The target is bacterial cyclic pyranopterin monophosphate synthase.

Target sequence: MADLTHIGPDGRARMVDISAKADTEREAIATGRIRMAPETLARALSRDTKKGDPLAIAELAGIMGAKRTADLIPLCHPLPLTGLKVEITEAPEGGALRVIATARTTGKTGVEMEALTAVSAACLTLYDMLKAIDKSMVIEGIELLEKSGGASGSYRKPASA

Starting minibinder sequence: PSARAVMRRFGAGEISPQEAERQLAEVLRSNTGLTPDRREKARNYLKMARMAIELDVDREFLERTFRKIVALLD

All structures and binding outcomes described here are computed predictions, not measurements.

The first trial makes the edit N44D in the binder's third helix, and it scores below the starting design, which remains the parent sequence. Binder N44 hydrogen bonds to the backbone of target K51, whereas aspartate only grazes that residue. The two side chains are similar in shape, so the likely problem is the loss of the amide's hydrogen bond donor.

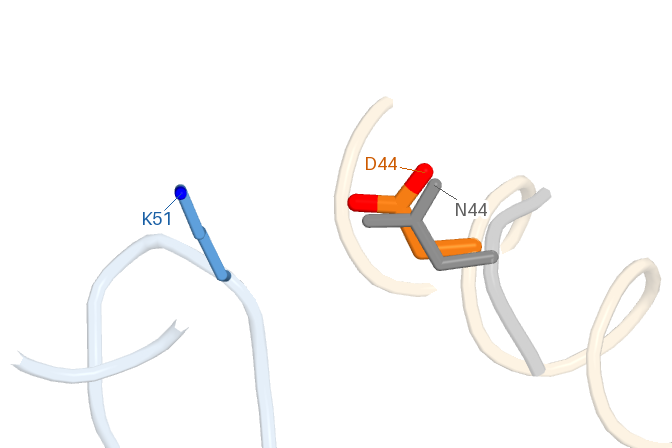
N44D beside target K51, with the old side chain in gray, the new one in orange and the target in blue. These views use one predicted model apiece and draw its polar contacts as dashes; the description keeps to bonds found in a majority of the models.

N44Q is also predicted to weaken binding. Glutamine keeps the amide, yet the hydrogen bond to target K51 disappears. Its extra methylene probably carries the donor out of position, suggesting that length matters here as well as chemistry.

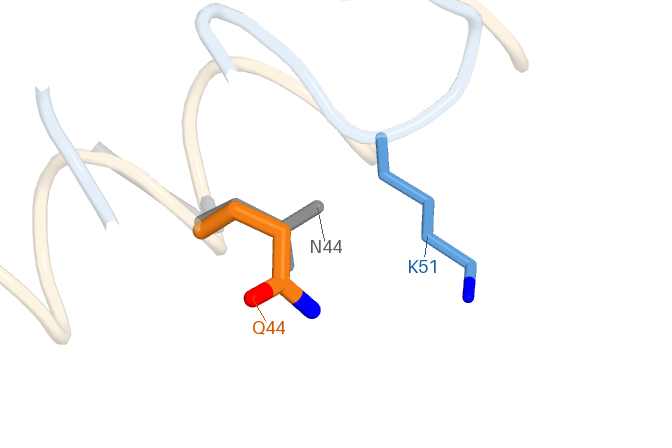
N44Q beside target K51.

One turn earlier in the helix, K41N scores below the parent sequence. Binder K41 forms a salt bridge with target D48 and rests against target K50. The shorter, neutral asparagine does neither and merely skims the target loop from T49 to G52.

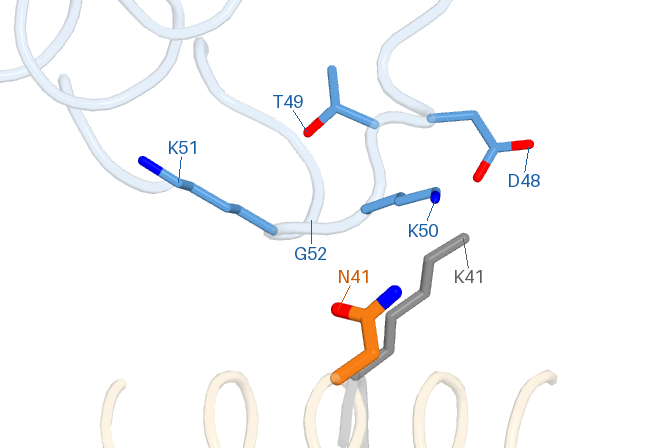
K41N with the target loop from D48 to G52.

With K41H, the prediction is again weaker binding. Histidine stays against target K50 and hydrogen bonds to the backbone of target T49 and K50, but the salt bridge to D48 is gone. The new bonds apparently do not make up for the charge pair.

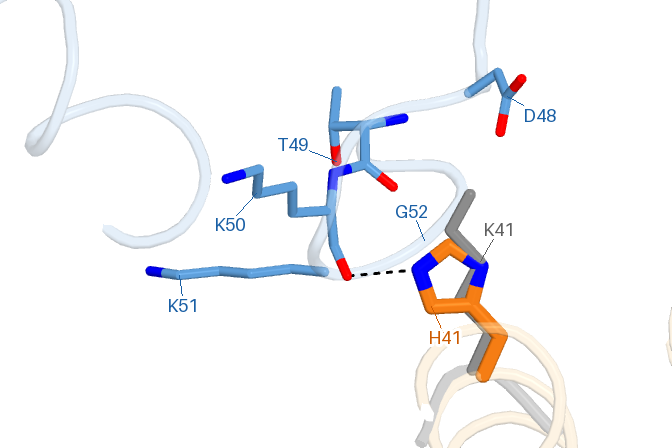
K41H with target D48, T49, K50, K51 and G52.

D58N, in the loop after the binder's third helix, scores level with the parent sequence and is not kept. Neither side chain has a lasting contact with the target. Binder F61 gains a contact with target A56, to no evident benefit.

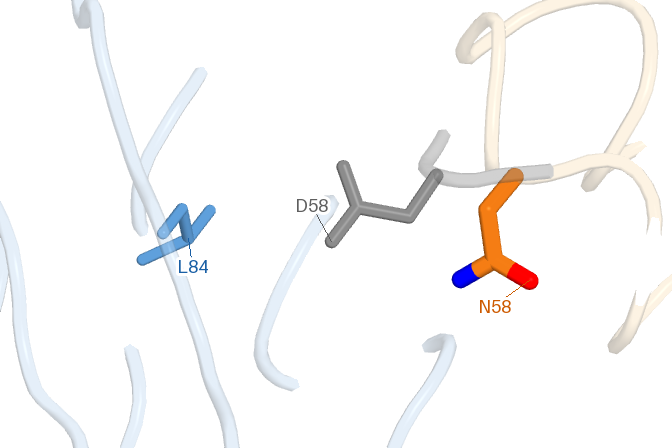
D58N with target L84.

In the same loop, V57I is predicted to strengthen binding. Valine and isoleucine both lie against target I63, so the gain may come from the extra carbon filling the space beside this hydrophobic stretch of target helix more fully. V57I joins the parent sequence.

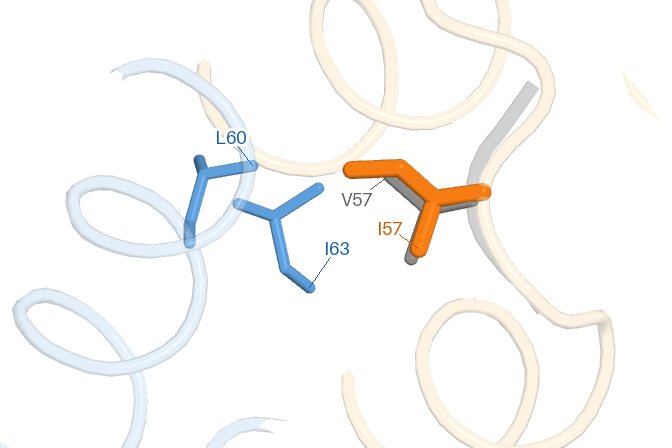
V57I with target L60 and I63.

K41Y scores far below the new parent sequence. The complex cannot be modelled reliably, so there are no tyrosine contacts to interpret. A neutral ring cannot reproduce lysine's salt bridge to target D48, but whether its bulk also interferes is unknown.

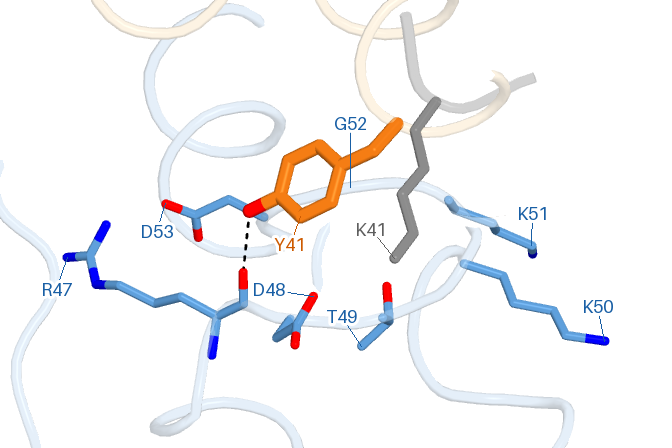
K41Y with the target loop from R47 to D53.

The K41L edit is predicted to weaken binding greatly. Leucine gives up the salt bridge and makes only glancing contact with target T49 through G52. Binder K68 also ceases to sit near the like charge of target R47, but any relief is evidently too small to compensate. Together, these replacements suggest that binder position 41 needs lysine's reach and positive charge.

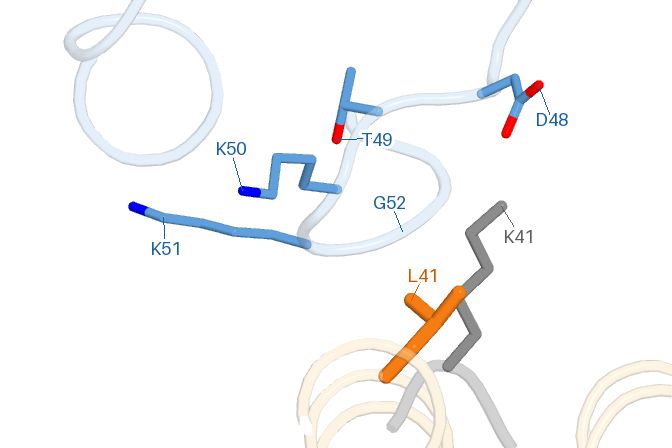
K41L with target residues D48 through G52.

F61Q, in the binder's fourth helix, scores above the parent sequence. Phenylalanine lies against target E59 and L60, while glutamine meets target I63 instead. The surrounding packing rearranges: binder Y45 gains target I57, binder A52 gains target L60, and binder L55 gains target R68. In exchange, packing is lost between binder Y45 and target D53, binder M48 and target A56, and binder M51 and target L60.

Removing the rigid ring may let the third helix settle more favorably, so the benefit need not come from glutamine's own contact. The parent sequence now carries V57I/F61Q.

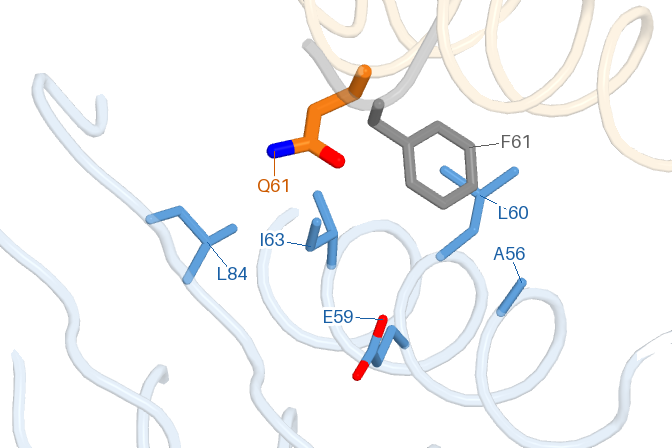
F61Q with target A56, E59, L60, I63 and L84.

Back in the third helix, Y45L is predicted to weaken binding. Tyrosine fits against target G52 and I57 and hydrogen bonds to the backbone of target D53. Leucine, shorter and without a hydroxyl, only brushes target I57. Binder K41 also loses its packing with target K50, and binder A52 and I57 lose theirs with target L60, so the tyrosine may help seat a broad part of the interface.

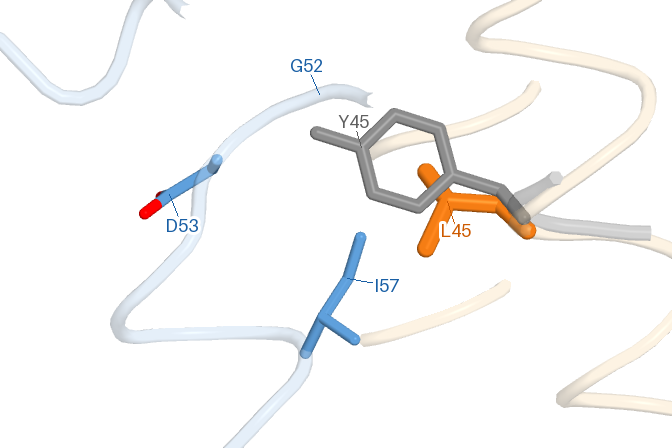
Y45L with target G52, D53 and I57.

L72G leaves predicted binding about the same. This position, near the end of the binder's fourth helix, has no persistent target contact with either residue. Binder Q61 picks up target L60, but the edit is not carried forward.

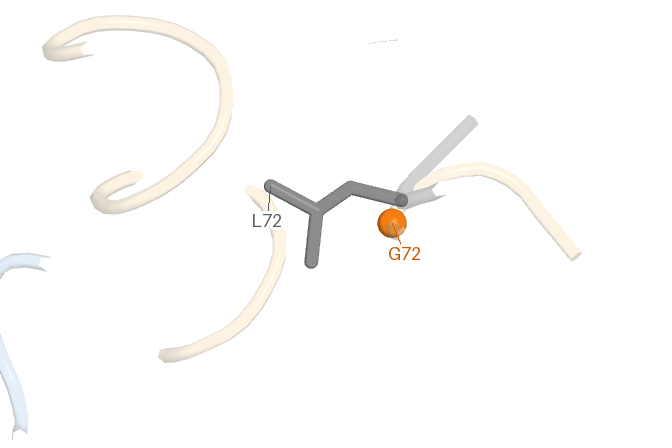
L72G, with no target residue near enough to be drawn.

Tried again, now alongside V57I/F61Q, N44D scores far below the parent sequence. No dependable binding arrangement emerges, so contacts cannot explain the larger penalty. Losing the donor to the backbone of target K51 remains a plausible contributor, and the repeat shows that an edit's predicted cost can vary with the sequence around it.

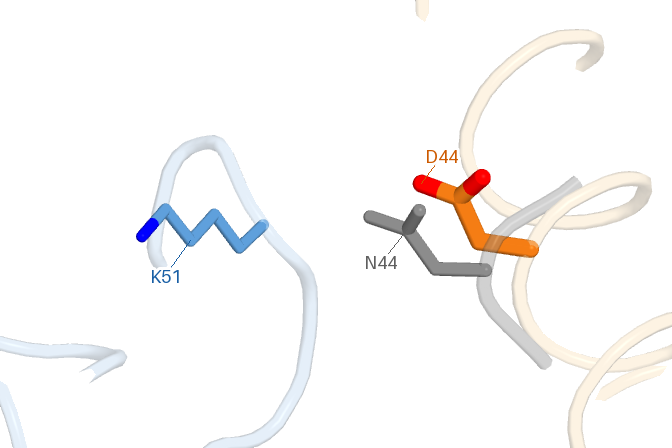
N44D in the V57I/F61Q background, beside target K51.

At the end of the third helix, L55E is predicted to weaken binding. Like leucine, glutamate lies against target M64 and R68, and it even adds a salt bridge to R68. The contacts alone therefore do not explain the result. Perhaps drawing a carboxylate out of water next to methionine costs more than the bridge returns.

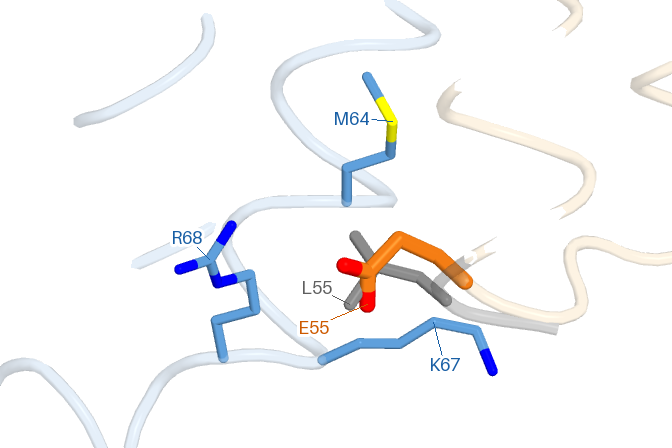
L55E with target M64, K67 and R68.

E40D scores about even with the parent sequence. Binder E40, in the third helix, leans on target K50, and the shorter aspartate has no stable target contact. That interaction seems to contribute little.

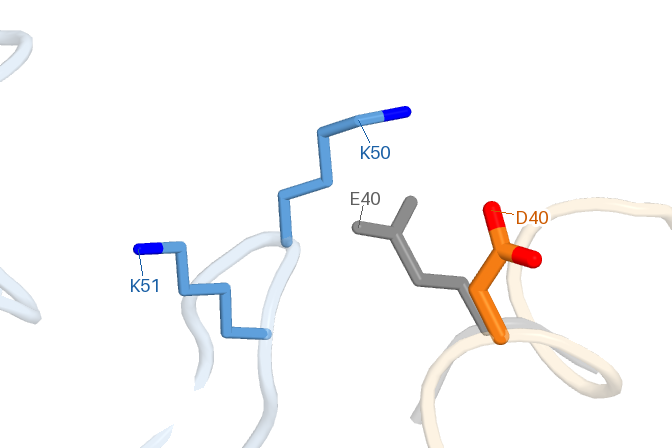
E40D with target K50 and K51.

Predicted binding is likewise essentially unchanged by E40N. Asparagine trades the packing against target K50 for a hydrogen bond to its backbone. Neither glutamate's length nor its charge appears necessary, but with no gain from either edit, the parent sequence keeps E40.

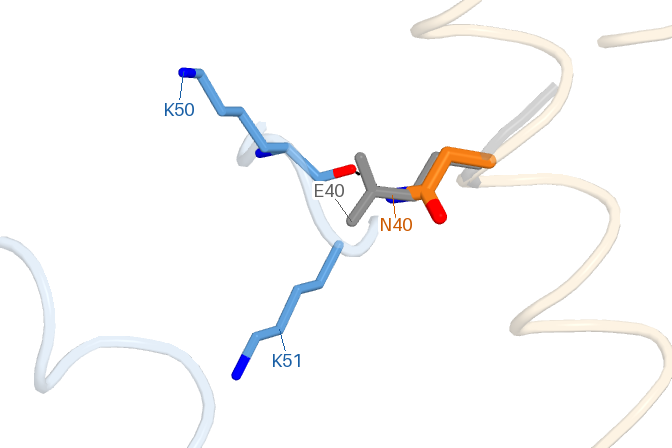
E40N with target K50 and K51.

Y45G drops the design far below the parent sequence. Removing the side chain erases the packing with target G52 and I57 and the hydrogen bond to target D53. Binder K68 also shifts its packing from target D53 to A56. Glycine probably fares worse than leucine because it leaves a larger gap and tends to destabilize helices.

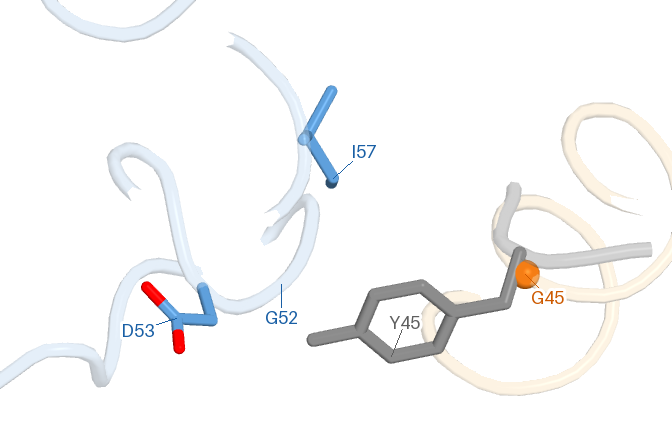
Y45G with target G52, D53 and I57.

A52Y, also in the third helix, is predicted to weaken binding sharply. Both residues touch target L60, but the neighbors respond to the larger one. Binder M48 regains target A56 and binder M51 regains target L60, while binder Y45, L55 and I57 lose target I57, R68 and L60, respectively. This reverses much of the rearrangement seen with F61Q, suggesting that alanine permits a close fit that the ring obstructs.

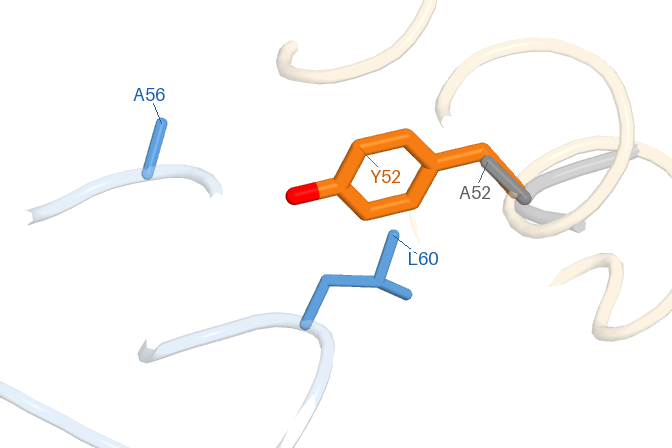
A52Y with target A56 and L60, the old binder superimposed on the new pose.

With M48Q, the design scores far below the parent sequence. Methionine, midway along the third helix, nestles among target I57, L60 and A61. Of these, glutamine keeps only I57, while adding a hydrogen bond to the backbone of target D53, and the binder shifts on the target.

Binder N44 moves its hydrogen bond from the backbone of target K51 to that of K50. Binder Y45 leaves target I57 and gains a bond to the backbone of target R47, and binder K41 loses target G52. The new polar contacts seem a poor substitute for methionine's hydrophobic anchoring.

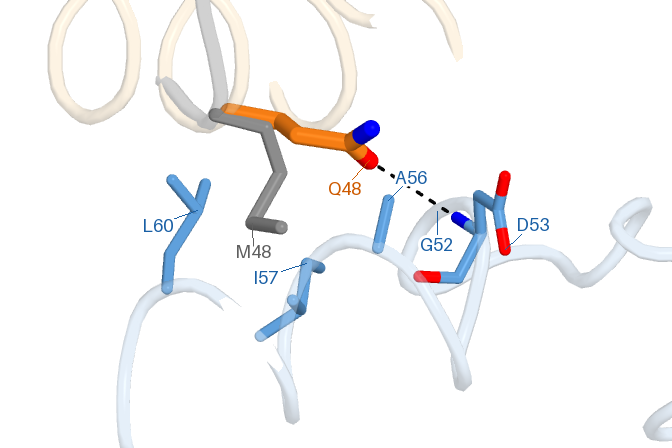
M48Q with target G52, D53, A56, I57 and L60, the old binder superimposed on the new pose.

The best design overall carries V57I/F61Q. It scores above the starting design, and its interface is predicted with confidence.

Final sequence: PSARAVMRRFGAGEISPQEAERQLAEVLRSNTGLTPDRREKARNYLKMARMAIELDIDREQLERTFRKIVALLD

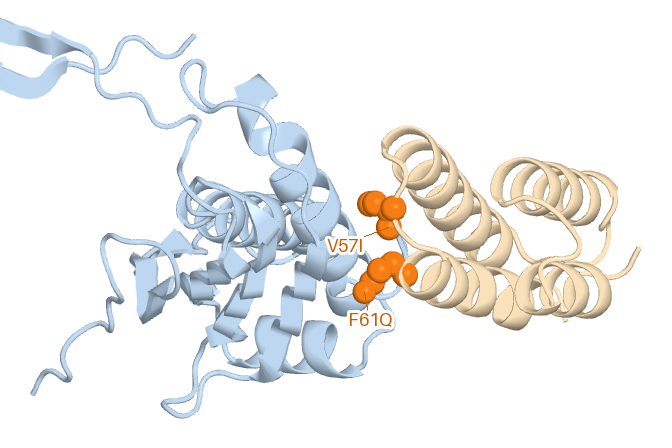
The final complex, with the target in pale blue, the binder in pale orange and the V57I/F61Q side chains as orange spheres.

The predictions favor a binder that covers the target's helical patch of I57, L60, A61, I63 and M64 with well-fitted, mostly nonpolar side chains. On the binder, that means methionine at 48, a small alanine at 52, leucine at 55 and isoleucine at 57, with glutamine preferred to phenylalanine at 61. Binder M51 and T65 also touch this patch, and binder K68 forms a salt bridge with target D53, though no trial tests them.

Along the target loop from D48 to D53, the predictions favor precisely placed polar groups: binder K41 to pair with target D48, binder N44 to bond to the backbone of target K51, and binder Y45 to provide both ring packing and a bond to the backbone of target D53. Binder positions 40, 58 and 72 tolerate the edits tried. The changes to avoid are removing the charge at 41, altering the amide or its reach at 44, shrinking 45, putting a bulky ring at 52, and introducing polarity at 48 or negative charge at 55, even when the edit offers a new hydrogen bond or salt bridge.